The surface this nanobody covered on its target, a Sel1 repeat family protein from the Rhizobium/Agrobacterium group, was built almost entirely from helices. It mixed aromatic and aliphatic side chains with polar groups and a few arginines.

Target sequence: MRLKQIGLGLALALSITFHAQAEDGQVAYDKGDYGSALASWQPLADKGDAASQDNIGSLYALGKGVPQDYAQAIGWFAKAADQGLPKAQFHLGYAYLRGDGVTRDRNMAIAWFRKAAAQGYAPAQSILDQMN

Starting nanobody: EVQLVESGGGLVQPGGSLRLSCAASGFDLHVFEMSWVRQAPGKGLEWVATISLDIDAKDYVDSVKGRFTISRDNAKKSLYLQMNSLRAEDTAVYYCARDNVVRREIDYRGQGTLVTVSS

Here is the predicted structure of the unmutated complex.
Amino acid sequence: MRLKQIGLGLALALSITFHAQAEDGQVAYDKGDYGSALASWQPLADKGDAASQDNIGSLYALGKGVPQDYAQAIGWFAKAADQGLPKAQFHLGYAYLRGDGVTRDRNMAIAWFRKAAAQGYAPAQSILDQMN
Amino acid sequence: EVQLVESGGGLVQPGGSLRLSCAASGFDLHVFEMSWVRQAPGKGLEWVATISLDIDAKDYVDSVKGRFTISRDNAKKSLYLQMNSLRAEDTAVYYCARDNVVRREIDYRGQGTLVTVSS
């Protein structure tokens, strides 16, 4: 029995459908089916789901299911980072630190790492510690 | 105490394969960029491969692209280098290294493991 058949409101049913679609993407990714992962995450990311945006950014950064493209990865990471997702903030900071798909910018990298570290994201704190 | 211990080196014929392992202790492997570097007889250190600290992005020196694969298992606190289609010029002592991403230098490395590619 699907949740839509139990009399739930339209807004709740749509929210449950989004969570199921995000999980379908993760299941496909874990099986190495990156094309299906992208297909599952793309509509969610287009509608502003930060986790799906970050997942798609990672597909582009790694060249999984798509040709590797750091500029496109950064575009997706920036959307998720602007929404406050700590791992996307870390990915964006890391790109600025190394110059992957953007011009290297140490100050921009530090700013993003501080945002992620303030939320307890350990890799960001590790980078900030290395700067001392 | 930070420790890196390499293993898996040995004598192999050209075209053969070896898998190097690096056991890491004293730090959380997944929050550091890690590299393999090598030193051929009579030469300086050469960077071979790097794996990023977050999404395991991998980069290789051109001479090993398509033949070597860097990977890690954070639960086992281990770094790996799968070396296929080995050539005589791959003969070297191979070191596992923990990178300092900010200073772009090695913080720590192990004692190394010798790989000899010879007929």
């Amino acid at each position: 029995m699907r949740l839509k058949q139990i009399g739930l409101g339209l807004a709740l049913a749509l929210s449950i459908t989004f969570h199921a679609q995000a999980e379908d993407g993760q299941v496909a990714y874990d099986k190495g089916d990156y094309g299906s992962a992208l297909a599952s995450w793309q509509p969610l990311a287009d509608k502003g789901d930060a986790a799906s945006q970050d997942n798609i950014g990672s597909l582009y950064a790694l060249g999984k299911g798509v040709p590797q493209d750091y500029a496109q990865a950064i575009g997706w990471f920036a959307k998720a980072a602007d929404q406050g997702l700590p791992k996307a903030q870390f990915h964006l900071g890391y790109a600025y630190l190394r110059g992957d798909g953007v011009t290297r910018d140490r100050n921009m990298a530090i700013a993003w790492f501080r945002k992620a570290a303030a939320q307890g994201y350990a890799p960001a704190q590790s980078i900030l510690d290395q700067m001392n | 105490e930070v420790q890196l211990v390499e293993s898996g080196g040995g004598l192999v014929q050209p075209g053969g394969s070896l898998r190097l392992s690096c056991a890491a202790s004293g730090f959380d492997l997944h929050v550091f960029e890690m590299s393999w570097v090598r030193q051929a007889p009579g030469k300086g250190l050469e960077w071979v491969a790097t794996i990023s600290l977050d999404i395991d992005a991998k980069d290789y020196v051109d001479s090993v692209k398509g033949r070597f694969t860097i990977s890690r298992d954070n639960a086992k606190k281990s770094l790996y280098l799968q070396m296929n289609s080995l050539r005589a010029e791959d003969t070297a002592v191979y070191y596992c290294a923990r990178d300092n991403v900010v200073r772009r230098e090695i913080d720590y490395r192990g004692q190394g493991t010798l790989v000899t590619v010879s007929s």

All structures and outcomes here were computed, with no affinity measurements behind them. Residues are numbered sequentially along each chain, not by an antibody scheme.

In the starting model, the binder's CDR1 lay against target A122, P123, S126 and Q130 and hydrogen-bonded to target Y94. CDR2 covered target L62, F90, H91, Y94 and I127, while CDR3 reached target Y94, I127, Q130 and M131. Each mutant was made from the current lead, the best design up to that point, and compared with it.

R104->Y, in the binder's CDR3, was predicted to bind worse. The arginine had sat near the target's own R104, so removing a positive charge might have been expected to ease repulsion. The tyrosine mutant could not be placed reliably, however, leaving no contacts to explain the result.

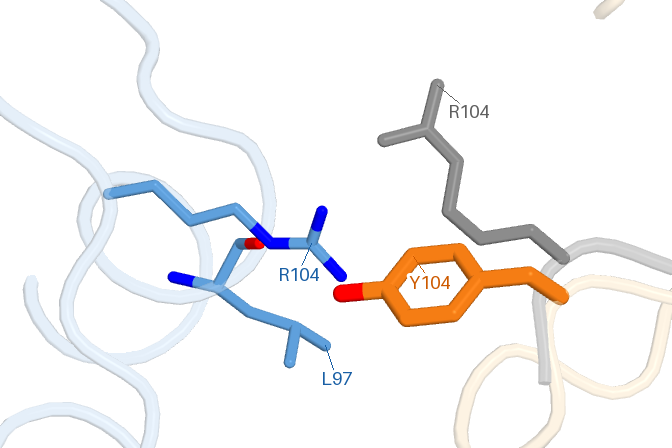
Binder R104->Y near target L97 and R104, with the old side chain gray, the new one orange and target residues blue. In every panel, a dashed line is a polar contact in that particular model; the discussion ignores those that don't recur across predictions.

With V102->Q, also in CDR3, predicted binding was far weaker. The valine had rested against target Q130 and M131, and the mutant had no dependable pose. Glutamine is longer, more flexible and more polar, so it may have been a poor substitute for a compact hydrophobic group beside methionine.

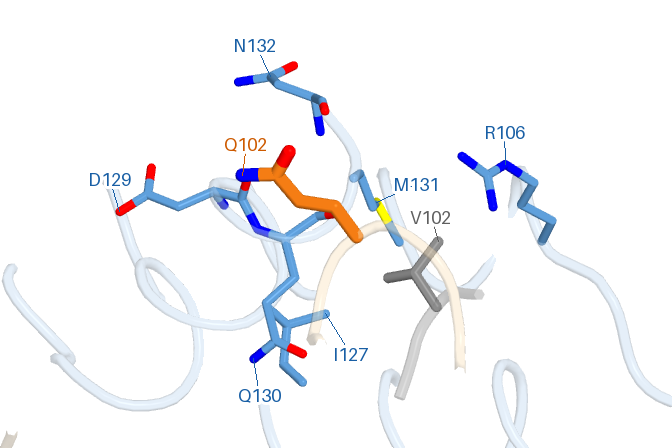
Binder V102->Q with target R106, I127, Q130 and M131.

I55->L, in CDR2, was predicted to bind far better. The isoleucine had touched target L62 and H91, and leucine kept both while also reaching target S58. Nearby, binder S52 gained a hydrogen bond to target Y94, and binder D54 settled against the same tyrosine. Leucine has the same atoms as isoleucine but branches one carbon farther from the backbone, which probably let the loop fit more closely. This mutant became the current lead.

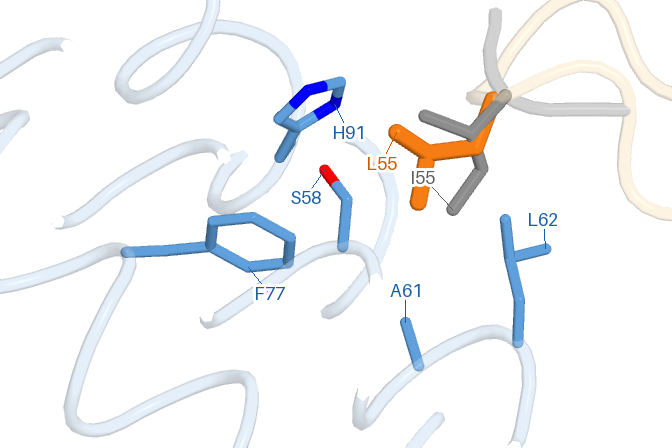
Binder I55->L among target S58, A61, L62, F77 and H91.

V102->W was far inferior by the score. Where the binder's valine had met target Q130 and M131, the model offered no trustworthy placement for tryptophan. Since a polar replacement and a bulky aromatic one had both fared badly, small size seemed to matter here, and hydrophobicity alone seemed insufficient.

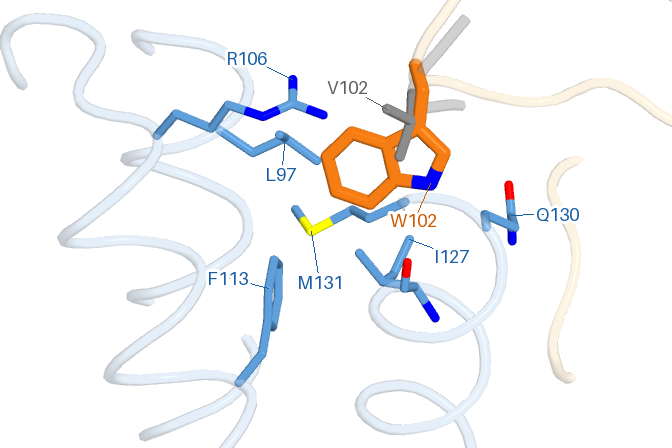
Binder V102->W with target L97, F113, I127, Q130 and M131.

Together, V31->L in CDR1 and L53->I in CDR2 gave stronger predicted binding. Binder L31 retained valine's contacts with target A122, P123 and S126, including the backbone hydrogen bond to S126. Binder I53 stayed against target F90, Y94 and I127 and added a backbone hydrogen bond to Y94. Among other adjustments, binder E33 gained a hydrogen bond to target Y94 and binder D54 gained one to target Y121, while binder L55 lost target L62. Both mutations preserved aliphatic character on largely nonpolar patches, but neither could be credited alone. Both were carried forward in the new lead.

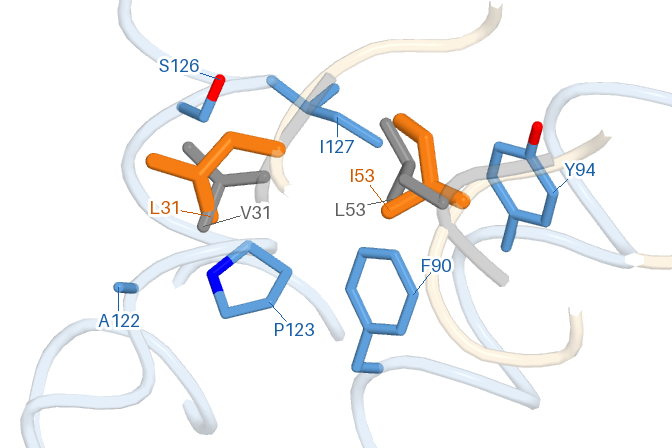
Binder V31->L and L53->I with target F90, Y94, A122, P123, S126 and I127.

The CDR3 pair V101->L and R103->K was predicted to bind far worse. Binder V101 had lain against target L97 and I127, and leucine added target Y94. Binder R103 had only grazed target Q130 and N132, and lysine made no lasting contact. Elsewhere, the backbone hydrogen bond from binder I53 to target Y94 disappeared, as did a salt bridge between binder D59 and target R98. These conservative changes may have disturbed the wider interface, though their effects could not be separated.

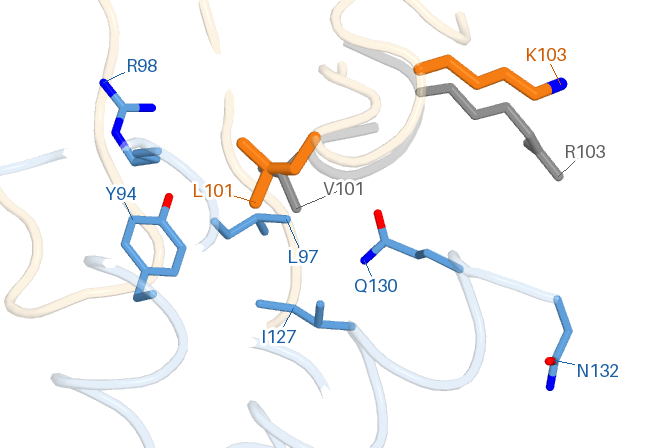
Binder V101->L and R103->K with target Y94, L97, R98, I127, Q130 and N132.

L55->G made predicted binding far weaker. In the current lead, this CDR2 leucine leaned on target S58 and H91, whereas the glycine mutant yielded no reliable complex. Glycine removes the side chain and loosens the backbone, so both lost packing and a floppier loop were plausible causes.

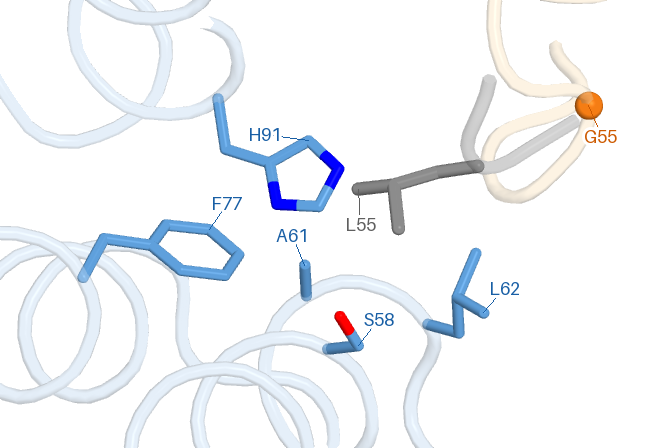
Binder L55->G beside target S58, A61, L62, F77 and H91.

N100->S, in CDR3, was inferior by the score. Asparagine and serine alike only brushed target Q130, so the local contacts did not explain the difference. The changes appeared in CDR2, where binder I53 and D54 lost their hydrogen bonds to target Y94 and Y121, respectively, although binder S52 regained one to Y94.

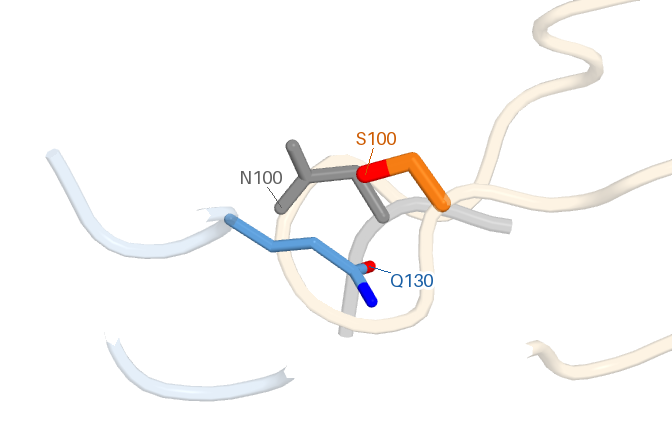
Binder N100->S beside target Q130.

The mutant combining S52->T and D56->A in CDR2 was predicted to bind worse. Threonine lay against target Y94 as serine had, while alanine gave up the aspartate's faint contact with target L62. Binder D54 lost its hydrogen bond to target Y121, and binder D59 lost its salt bridge to target R98. Those indirect losses may have mattered, but they could not be assigned to either mutation.

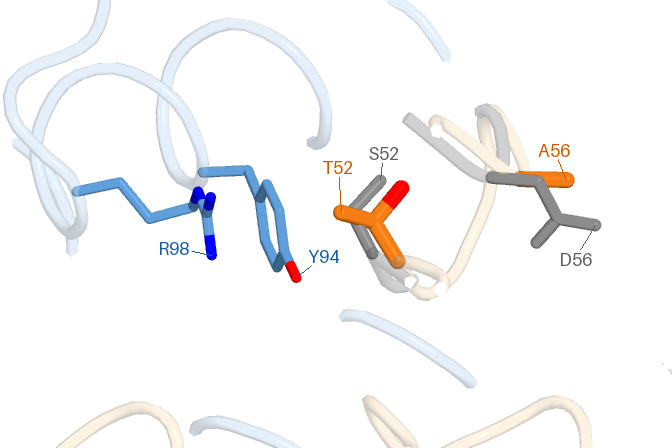
Binder S52->T and D56->A with target Y94 and R98.

For D54->Y, in CDR2, predicted binding was weaker. The aspartate had contacted target F90 and hydrogen-bonded to target H91 and Y121. Tyrosine instead lay against target S58, A61, L62, F77 and H91, and the nanobody shifted. Binder L31 lost target A122 and its backbone hydrogen bond to target S126. The ring's broad packing apparently did not repay the lost polar bonds and the displacement of CDR1.

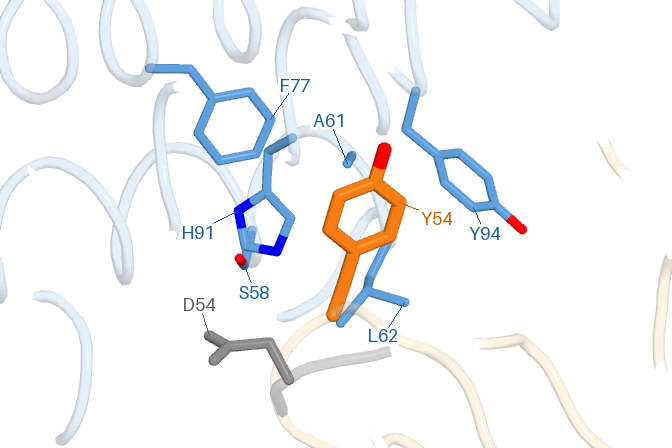
Binder D54->Y with target S58, A61, L62, F77, H91 and Y94.

Combining D54->Y with R104->Y left predicted binding about the same, and the current lead was retained. Binder Y54 again traded the aspartate's hydrogen bonds for packing around target L62 and F77 in a shifted pose. Binder Y104 stayed against target R104 without the like charge of the original arginine. Relief of that repulsion may have offset the cost of Y54. Any such benefit depended on context, because R104->Y alone had lowered the starting design's predicted binding.

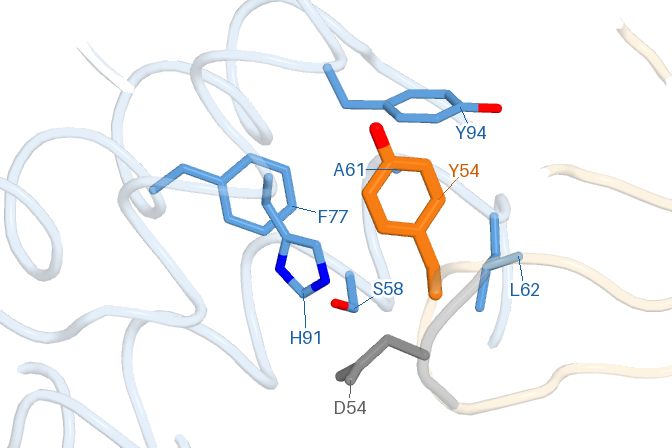
Binder D54->Y in the double mutant, with target S58, A61, L62, F77, H91 and Y94.

L31->V together with V102->W was predicted to bind far worse. In the lead, binder L31 covered target A122, P123 and S126, and binder V102 met target Q130 and M131. The mutant's pose was too uncertain to interpret. Tryptophan was the likelier cause, having been very costly on its own, although the return to valine at binder position 31 may have contributed.

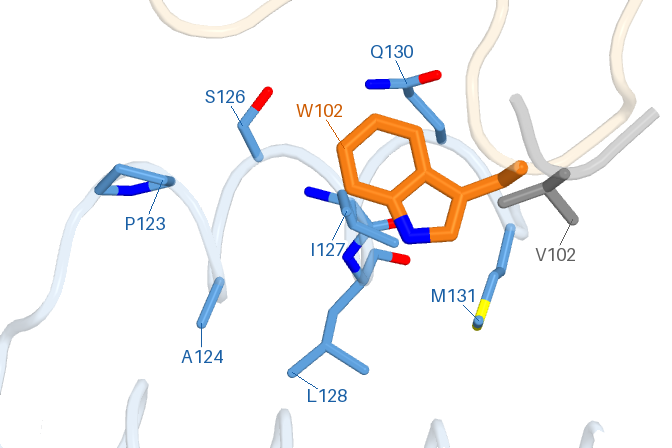
Binder V102->W with target P123, S126, I127, Q130 and M131.

The CDR1 pair L31->W and F32->I was far inferior by the score. The leucine had occupied the patch around target P123, and the phenylalanine had rested on target Q130. No credible pose emerged for the mutant. Tryptophan may have been too large, or isoleucine a poor replacement for a flat ring, but neither was tested alone.

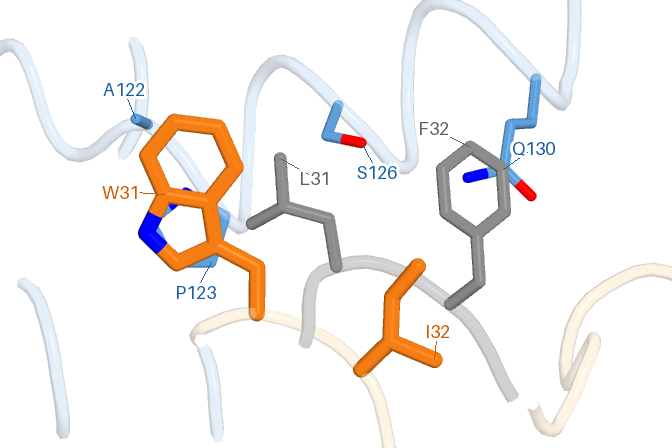
Binder L31->W and F32->I with target A122, P123, S126 and Q130.

E33->N, in CDR1, was predicted to bind better. The glutamate had formed a hydrogen bond with target Y94 and a salt bridge with target R98, and asparagine kept only the hydrogen bond. Around it, binder S52 regained its hydrogen bond to target Y94, binder D54 touched that ring again, and binder I53 reached target P123 while losing its backbone bond to Y94. The shorter, neutral side chain may have let CDR2 settle more favorably, outweighing the salt bridge. This mutant became the current lead.

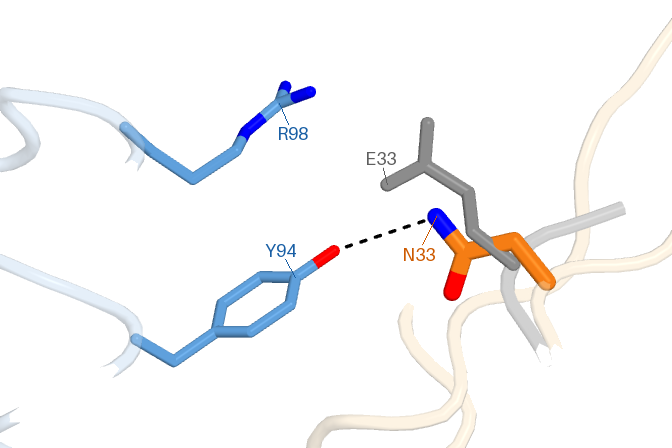
Binder E33->N with target Y94 and R98.

After the reversion L55->I, predicted binding was far weaker. Both side chains touched target S58, L62 and H91, and the contact that vanished was in CDR3, a hydrogen bond from binder N100 to the backbone of target Q130. The local contacts did not account for so large a change, but the preference for leucine had now appeared in two backgrounds.

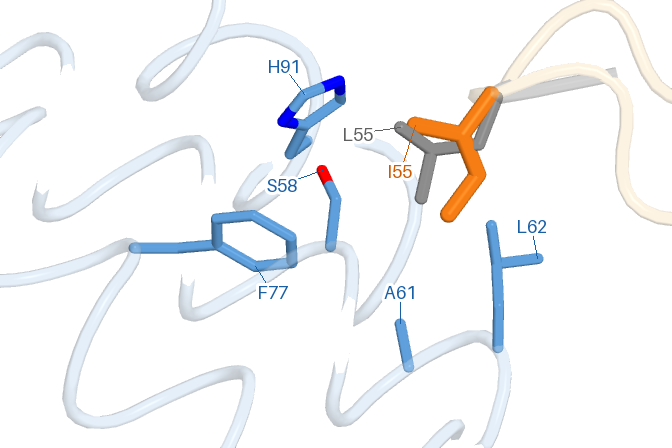
Binder L55->I among target S58, A61, L62, F77 and H91.

D54->Y, made in the lead carrying N33, was predicted to bind far worse. The aspartate had touched target F90 and Y94 and hydrogen-bonded to target H91. Tyrosine once more moved to the patch around target L62 and F77, shifting the pose. Binder L31 lost its backbone bond to target S126, and binder N33 lost its bond to target Y94. New hydrogen bonds from binder D28 to target S126 and from the backbone of binder L55 to target Y29 apparently did not compensate.

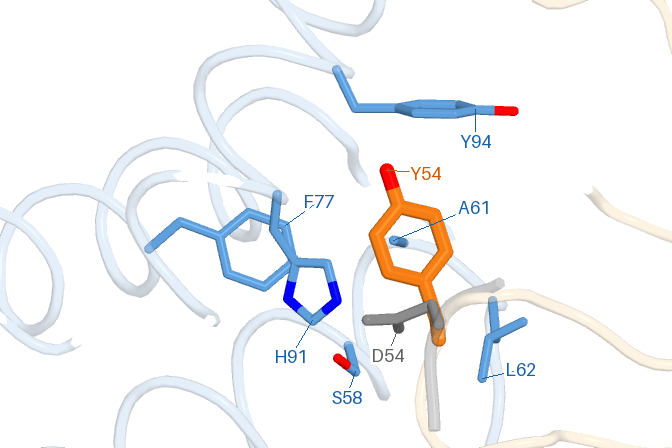
Binder D54->Y in the N33 background, with target S58, A61, L62, F77, H91 and Y94.

The best design overall carried V31->L, E33->N, L53->I and I55->L. It was predicted to bind far better than the starting nanobody, and its interface was modelled with confidence.

Final nanobody: EVQLVESGGGLVQPGGSLRLSCAASGFDLHLFNMSWVRQAPGKGLEWVATISIDLDAKDYVDSVKGRFTISRDNAKKSLYLQMNSLRAEDTAVYYCARDNVVRREIDYRGQGTLVTVSS

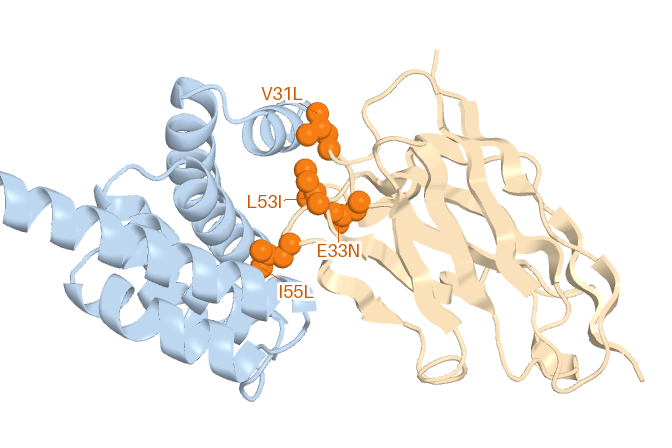
The whole final complex, with the target pale blue, the binder pale orange and the side chains that differ from the start as orange spheres.

On this target, the predictions favored medium-sized aliphatic side chains supported by short polar ones. The clearest preference was for leucine at binder position 55, against target S58, L62 and H91. Binder L31 and I53, favored as a pair, covered target A122 and P123 and the neighboring F90, Y94 and I127. Binder N33 and S52 supplied hydrogen bonds to target Y94, and binder D54 supplied one to target H91. Binder F32 and CDR3 residues 100 to 103 gathered around target Q130, with a compact valine at 102 also meeting target M131.

The predictions disfavored glycine or isoleucine at binder position 55, glutamine or tryptophan at 102, serine at 100, and tyrosine at 54, which shifted the pose each time. Removing the like charge at binder position 104 brought no dependable gain, while the salt bridge at 33 was dispensable. Overall, they favored modest changes of shape that preserved the pose over larger side chains that reached more of the target.